# Minibinder variants against a DUF4240 protein

The target was a DUF4240 domain-containing protein from Haliscomenobacteraceae.

Target sequence: MTTKISVSLSAIDDDFLRQLKDKYSGHTRLDIQVVELDEEPTLTETDFWNIIDALDWDAPNTDAILEPAIQALSQQPLSHIYQFEDMLAEKLFQLDTAAHANVAYPEPQRISEDGFLYVRAAVLASGQEYYTEVLNNPALLDADDDFEPILSLAALAYERKTGKDFDYIAPVDYETYANEAGWE

Starting binder: LTPEDQLRAYRLGKNALRVRIFRLRAELHAAGLDIEPPDDVLAHFGIDPREQLAEFAREYAERIAEAKRQ

The two are predicted to dock like this:
Amino acid sequence: MTTKISVSLSAIDDDFLRQLKDKYSGHTRLDIQVVELDEEPTLTETDFWNIIDALDWDAPNTDAILEPAIQALSQQPLSHIYQFEDMLAEKLFQLDTAAHANVAYPEPQRISEDGFLYVRAAVLASGQEYYTEVLNNPALLDADDDFEPILSLAALAYERKTGKDFDYIAPVDYETYANEAGWE
Amino acid sequence: LTPEDQLRAYRLGKNALRVRIFRLRAELHAAGLDIEPPDDVLAHFGIDPREQLAEFAREYAERIAEAKRQ
């Protein structure tokens, strides 16, 4: 009986290999087919920030603020939806540092893990210029702003396009403290 | 479950709850209920985020059900 496993190359790590070796005997033959993704255009930095810039800050509530960005992303190929989530996660990860957290929480024993994530999410939601300046100078971070809904943007776009739940986790973990180097 | 499997399940669970809350919020607004979660609850309540989001989702679902009965 032949079992087919489909996995991205970036997800193959020591744990994946260990689990595979635990499940199958050492005499098992693996036939590996490398499928390079199609030549569809990748999501660029400009494309990412154009989706962020579609947020309608004049709207009366948070779901209405997000709606134009959901619509814009949902009209793009599925590959762009996954890539948006990946880029969002990477950008949140870059802000997950003690230097940024100390601006938001001057007393480190009072750090709210979800609160800090939502503050970082607001930095992204405010656009490329602000993100870049805060990344390079943590003192510019406005700790009074948070915007949790942007974390769901890719999932909402995916579900609008496909009618299915978004069962995807970006390779980068953007939860607070996941960026170990940033907290050394 | 391995620690890595537990972490993945935790992240998926948090993501699913955030999407569920977004949908419930959108239904409230479609029903004419202008309700937003308090920023200080979401920002400063950090011990068990899945429990916090689940409580938020239950409250919003009850508010939607009440609005539909009117």

All structures and outcomes were computed, and none was measured experimentally.

## Helix 1 and target residues 159–175

The first mutant changed the binder by Gln6→Arg + Asn15→Arg + Arg23→Lys. Gln6 had no stable contact, Asn15 hydrogen-bonded to target Tyr174, and Arg23 formed a salt bridge with target Glu159. Computationally, the mutant bound better than the start, and it became the template for further changes. Lys23 kept the bridge, while Arg15 paired with target Glu85, rested on Phe166 and hydrogen-bonded to the Phe166 and Tyr168 backbone. The backbone bonds may have helped, but no change was isolated.

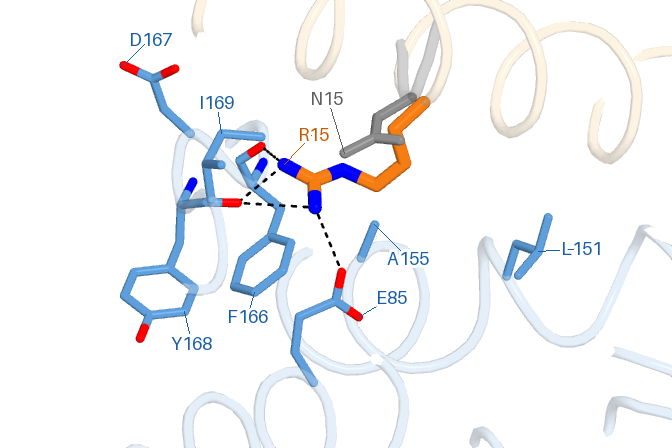
Asn15→Arg near Glu85, Phe166 and Tyr168, with the old side chain gray, the new one orange and target residues blue. These views use one predicted model apiece and draw its polar contacts as dashes; only those that persist from model to model count as bonds in the text.

Arg15→Met + Arg18→Lys + His29→Tyr also altered Arg18, which bridged to target Asp114 and Glu175 and lay against Glu148 and Leu151, and His29, which touched target Asn61. The mutant was predicted to bind much less strongly than the template. No reliable complex emerged, perhaps because lysine lacks arginine's reach and broad hydrogen-bonding head.

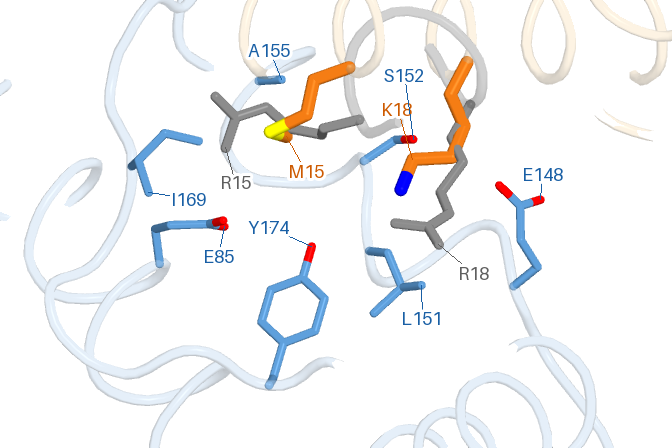
Arg15→Met + Arg18→Lys, overlaid on the template pose near target Glu85, Glu148 and Leu151.

In Arg6→Glu + Leu7→Glu + Arg15→Gln, the first position had no steady partner and Leu7 only grazed target Asp173. The predicted outcome was a large loss. The binder could not be placed reliably, possibly because added negative charge opposed the acidic target.

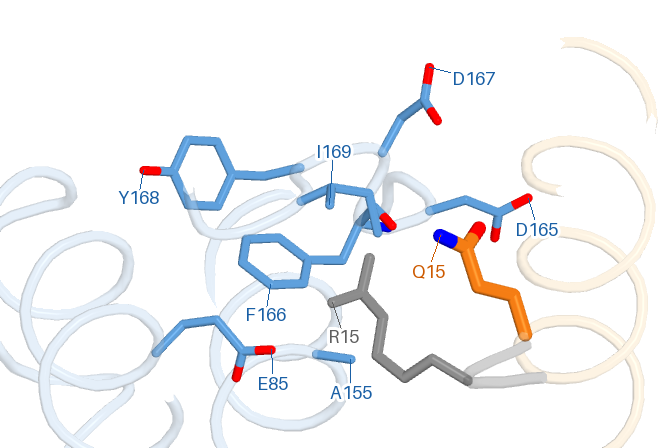
Arg15→Gln, overlaid on the template pose near target Glu85, Phe166 and Tyr168.

Arg8→Leu + Arg11→Leu + Arg18→Ala replaced three arginines. Arg8 bonded to the target's Asp167 backbone and touched Ile169. Arg11 lay on Ile169, bridged to Asp173 and bonded to the Ala170 and Val172 backbone. In the model, this mutant bound far worse than the template. Its position was uncertain, plausibly because the salt bridges at 11 and 18 could no longer form.

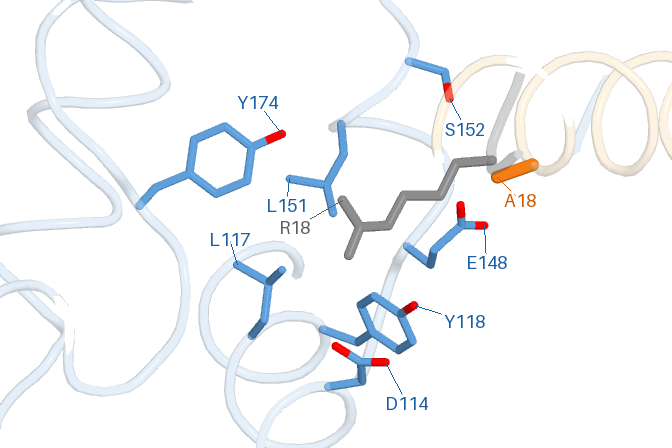
Arg18→Ala, overlaid on the template pose near target Asp114, Glu148 and Leu151.

## Both ends of helix 1

Glu4→Trp + Arg11→Glu + Leu12→Arg changed the noncontacting Glu4, Arg11, and Leu12, which packed against target Asp167 and Ile169. Binding appeared much weaker than the template's in the prediction. No dependable pose resulted. Glu11 would face the like-charged Asp173, and Arg12 would bring charge to a hydrophobic contact.

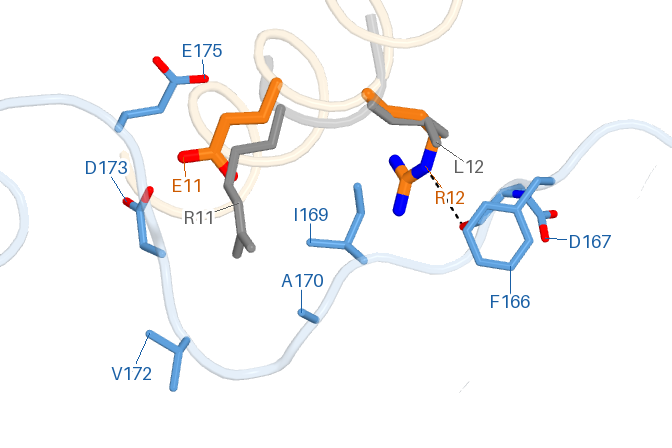
Arg11→Glu + Leu12→Arg near target Asp167, Ile169 and Asp173.

Asp5→Leu + Ala26→Asn + His29→Arg altered one residue without a partner and two that touched target Asp63 and Asn61, respectively. The computed result was a large loss. Yet both contacts persisted, and Arg29 added a salt bridge to Asp63, so the contacts did not explain it.

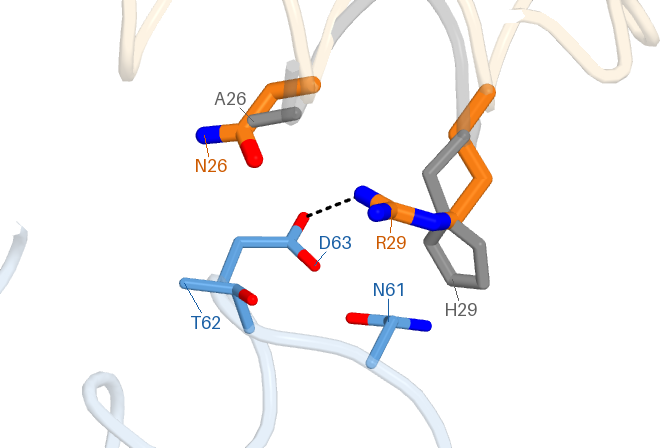
His29→Arg + Ala26→Asn near target Asn61, Thr62 and Asp63.

Glu4→Arg + Leu12→Ile + Arg18→Lys made conservative changes at the contacts with target Ile169 and Glu175, plus a charge reversal outside the interface. Computationally, it compared very unfavorably with the template. The binding mode was unresolved, suggesting that side-chain shape mattered at 12, 18 or both.

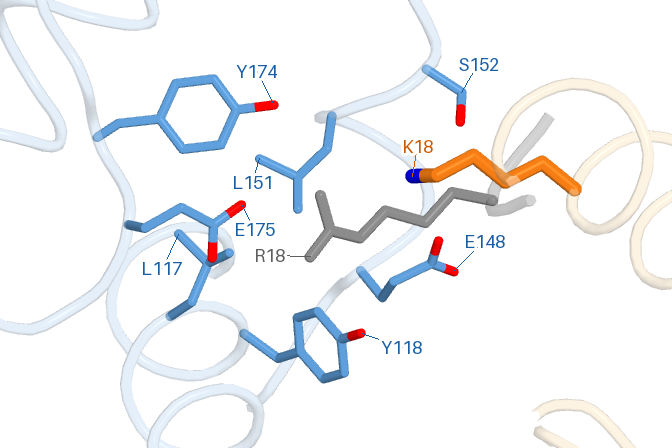
Arg18→Lys, overlaid on the template pose near target Glu148, Leu151 and Glu175.

Glu4→Arg + Arg11→Leu + Arg18→Pro replaced the arginines paired with target Asp173 and Glu175. The mutant was expected to bind far more weakly than the template. It found no convincing pose. Besides removing those pairs, the changes put a proline inside helix 1, which probably distorted it.

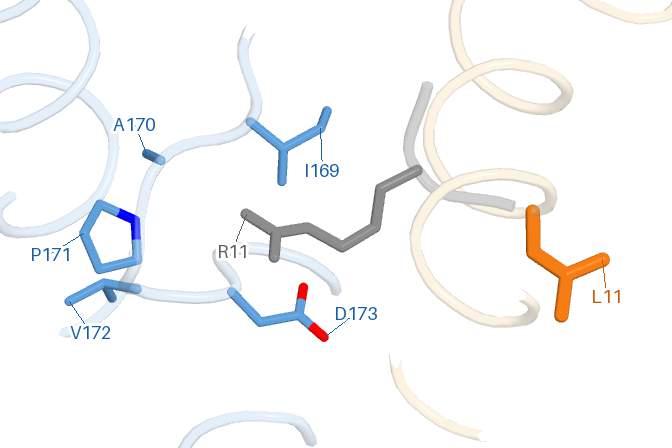
Arg11→Leu, overlaid on the template pose near target Ile169, Val172 and Asp173.

## Position 15, its neighbors and the outer helices

Arg15→Gln + Asp39→Gly + Ala57→Val changed the partner of target Glu85 and two residues without steady contacts in helices 2 and 3. The predicted outcome was essentially a wash, and the template was retained. Gln15 lost the salt bridge but kept the backbone bonds to Phe166 and Tyr168. The bridge therefore seemed dispensable, pointing to the glutamates at 6 and 7 in the earlier Gln15 mutant.

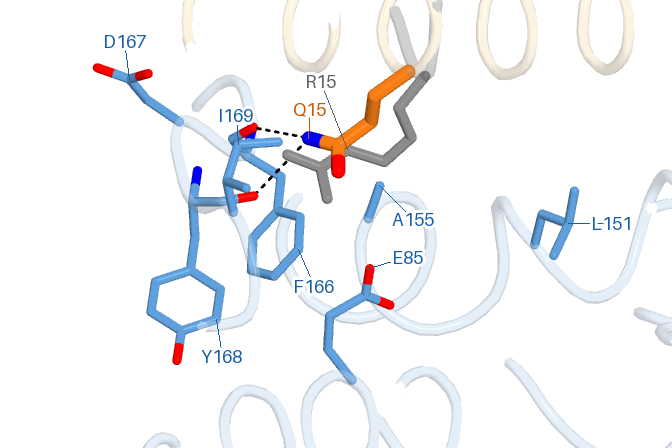
Arg15→Gln near target Glu85, Phe166 and Tyr168.

Arg11→Thr + Arg15→Lys + Lys23→Glu altered the partners of target Asp173, Glu85 and Glu159. Modelled binding was far poorer than the template's. No trustworthy complex formed. Threonine was probably too short to replace Arg11, and Glu23 could repel Glu159.

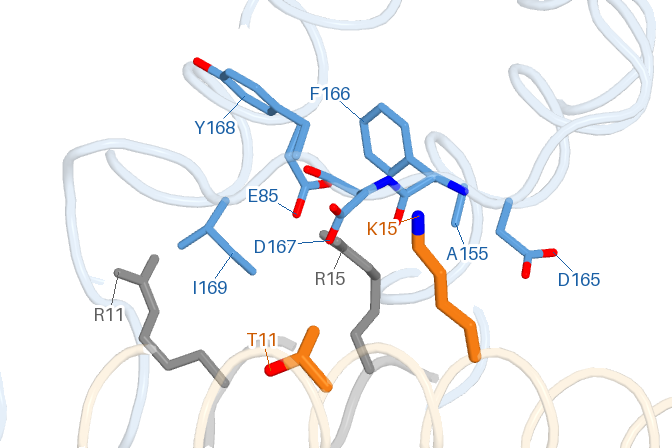
Arg15→Lys + Arg11→Thr, overlaid on the template pose near target Glu85, Phe166 and Ile169.

In Arg15→Glu + Arg25→Met + Leu42→Tyr, the arginines had bridged to target Glu85 and Glu148, while Leu42 had no lasting contact. The prediction indicated much weaker binding than the template's. The pose was unreliable. Losing the Glu148 bridge or accommodating a bulky Tyr42 could have contributed, but the effects were inseparable.

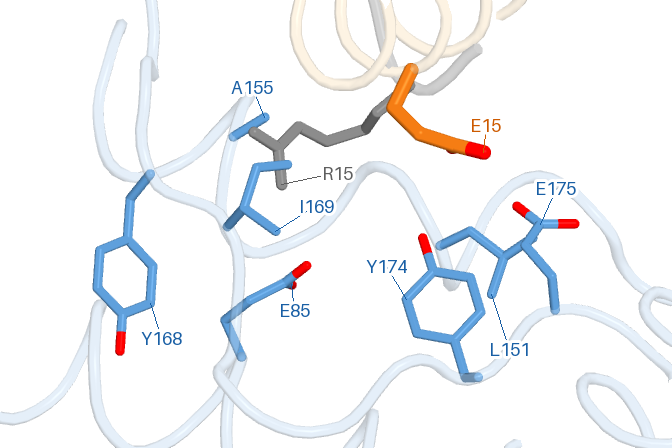
Arg15→Glu, overlaid on the template pose near target Glu85, Ile169 and Glu175.

Thr2→Ser + Asp5→Glu + Arg15→Gln combined two noncontacting positions with the partner of target Glu85. The computed outcome was about even, so the template stayed. Gln15 again preserved the backbone bonds, supporting the view that positive charge was unnecessary there. The binder's Leu42 backbone gained a hydrogen bond to target Tyr118, while Arg8 lost its bond to Asp167.

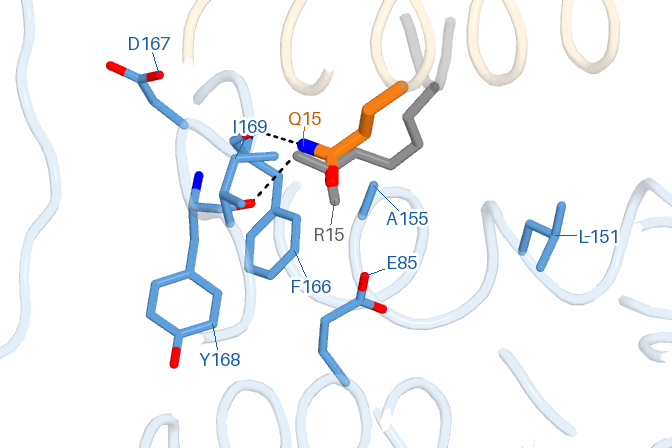
Arg15→Gln beside target Glu85, Phe166 and Tyr168.

Arg8→Gln + His44→Tyr + Ile47→Leu changed only one contact residue, Arg8, which met target Asp167 and Ile169. Computationally, the mutant bound far less favorably than the template. It could not be positioned with confidence. The contacts offered little explanation, though changes at 44 and 47 might have disturbed the binder's fold.

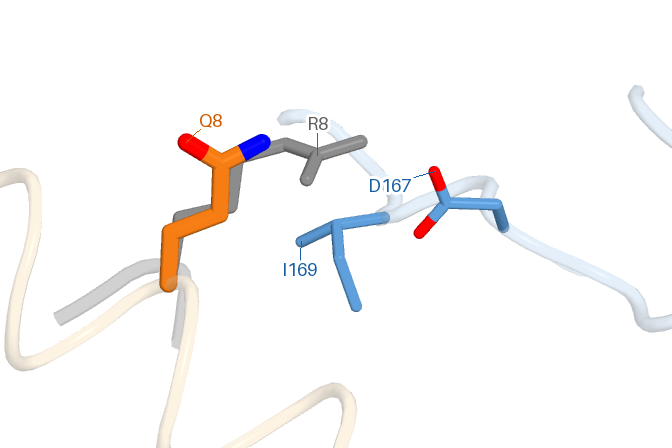
Arg8→Gln, overlaid on the template pose near target Asp167 and Ile169.

## The Ile169 and Leu66 patches

Leu12→Tyr + Val19→Trp + Phe22→Asp changed three hydrophobic residues. Leu12 touched target Asp167 and Ile169, Val19 touched Ser152, and Phe22 nestled among Asp63, Leu66, Ile70, Pro149 and Leu156. Predicted binding fell far below the template's. No clear pose remained. Asp22 would put charge in a mostly nonpolar pocket, and the larger rings may have crowded the interface.

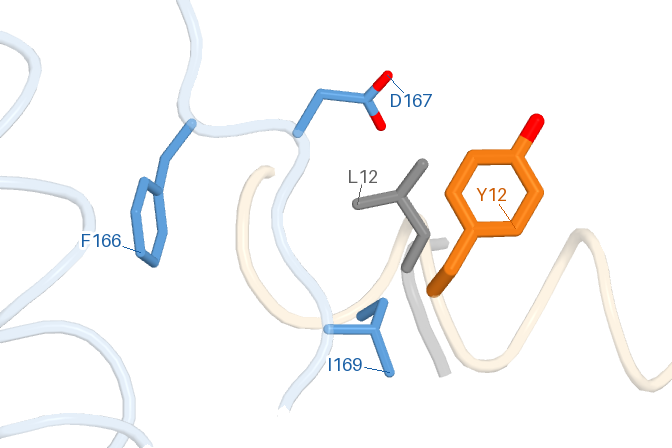
Leu12→Tyr, overlaid on the template pose near target Phe166, Asp167 and Ile169.

Leu7→Tyr + Arg11→Ile + Arg15→Trp replaced residues contacting target Asp173 and the segment from Phe166 to Val172. The modelled result was a large loss. Placement was uncertain, perhaps because Ile11 could not reproduce arginine's polar contacts and Trp15 was too bulky.

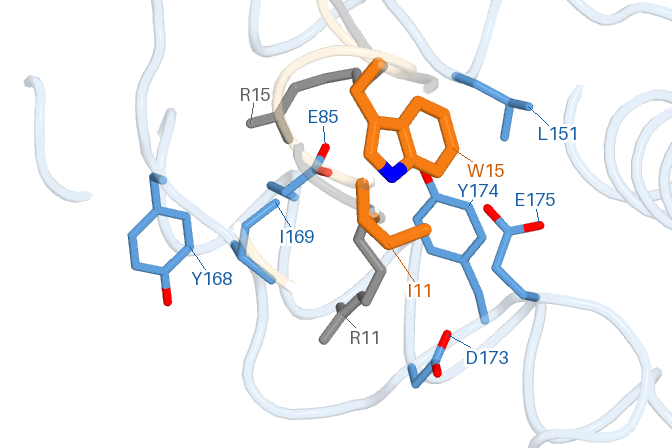
Arg15→Trp + Arg11→Ile, overlaid on the template pose near target Glu85, Ile169 and Asp173.

Tyr10→Phe + Arg11→Phe + Arg15→Tyr changed the same two arginines and a noncontacting neighbor. Computed binding was far worse than the template's. Again no reliable complex appeared, suggesting that rigid rings fitted poorly at one or both arginine sites.

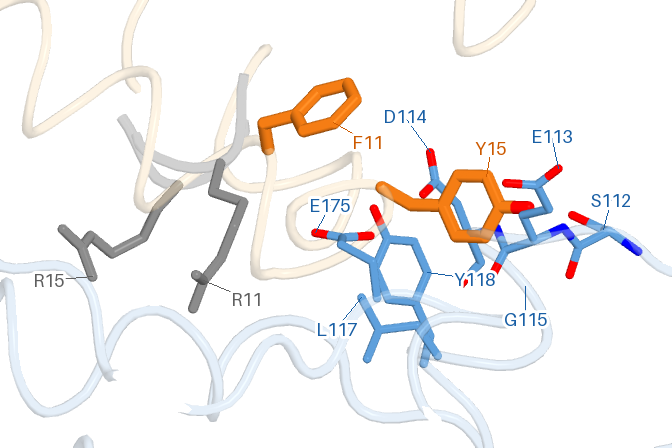
Arg15→Tyr + Arg11→Phe, overlaid on the template pose, with target Asp114, Tyr118 and Glu175.

Arg8→Leu + Arg15→Glu + Phe22→Tyr altered the residues at target Asp167 and Ile169, at Glu85, and in the Leu66 pocket. The mutant was predicted to bind much more strongly and became the new template. Tyr22 still packed against target Asp63, Leu66 and Leu156 and added a hydrogen bond to the Asp63 backbone. Leu8 and Glu15 both lay on Ile169, although Glu15 sat near the like-charged Glu85.

Elsewhere, binder Leu12 reached target Tyr168, Arg18 bonded to Tyr174 and Glu36 bonded to Thr62, while Arg11 lost its Val172 bond and Arg18 left Glu148. The tyrosine hydroxyl and packing around Ile169 plausibly helped, but neither was isolated. Leu8 and Glu15 were evidently tolerable here, so their earlier losses may have come from accompanying changes.

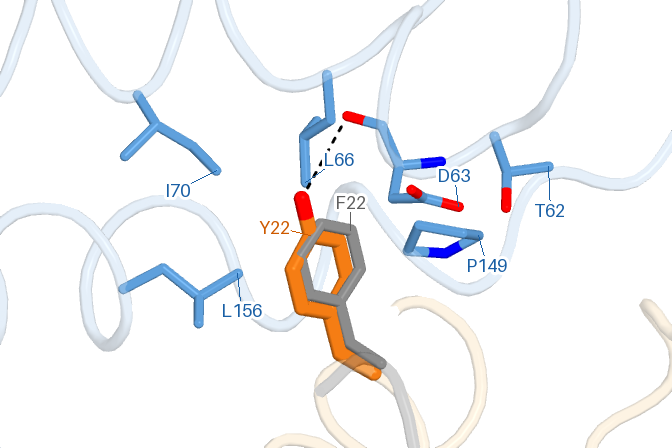
Phe22→Tyr near target Asp63, Leu66 and Leu156.

Arg11→Lys + Tyr22→Arg + Pro38→Val changed residues that packed against target Ile169 and Asp173, the Leu66 pocket, and Glu148, respectively. The predicted outcome against the new template was a large loss. Lys11 bridged to Asp173, Arg22 bridged to Asp63, and Val38 kept the Glu148 contact. However, the bond to the Asp63 backbone vanished, binder Ala26 left Asp63, and Glu15 approached target Glu175. The new bridges probably could not offset exchanging a ring for a charge in the pocket.

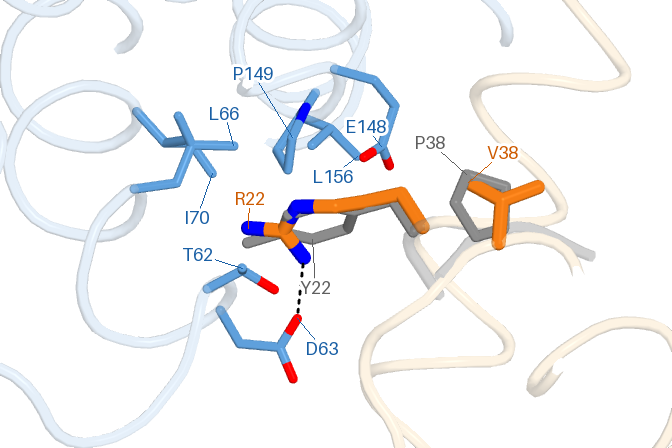
Tyr22→Arg + Pro38→Val near target Asp63, Leu66 and Glu148.

## The complete interface

The best design carried Gln6→Arg + Arg8→Leu + Asn15→Glu + Phe22→Tyr + Arg23→Lys and was predicted to bind far better than the start, with a confidently modelled interface.

Final binder: LTPEDRLLAYRLGKEALRVRIYKLRAELHAAGLDIEPPDDVLAHFGIDPREQLAEFAREYAERIAEAKRQ

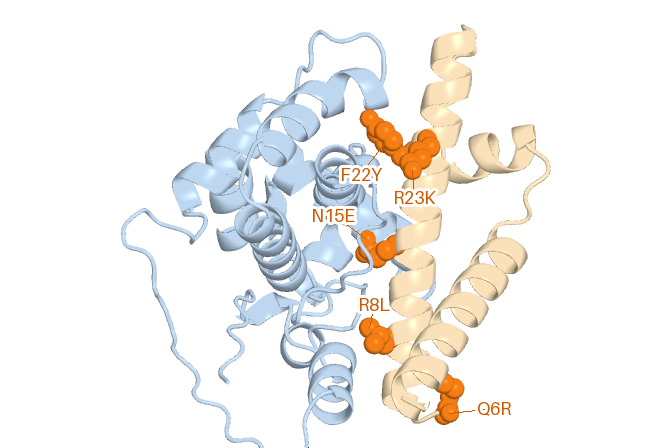
The final complex, with the target pale blue, the binder pale orange and side chains that differ from the start as orange spheres.

The predictions favored a helix 1 that combined hydrophobic packing with basic residues facing the target's carboxylates. Leu8 and Leu12 covered target Ile169, and an aromatic residue at 22, tyrosine in the best design, occupied the Leu66 and Leu156 pocket. Binder Lys14 paired with target Asp114 and Glu175, Arg18 with Glu175, Lys23 with Glu159, and Arg25 with Glu148. Beyond that helix, binder Glu36 bonded to target Thr62, while Tyr60 and Arg63 engaged Asp167.

The predictions also favored keeping Arg11, Leu12 and Arg18: every mutant replacing one fared much worse, although always alongside other changes. Position 15 accepted arginine, glutamine or glutamate. Charge at 22, bulky rings at 11, 12, 15 or 19, and acids at 6, 7, 11 or 23 appeared only in disfavored mutants, and an extra salt bridge was no guarantee of better predicted binding.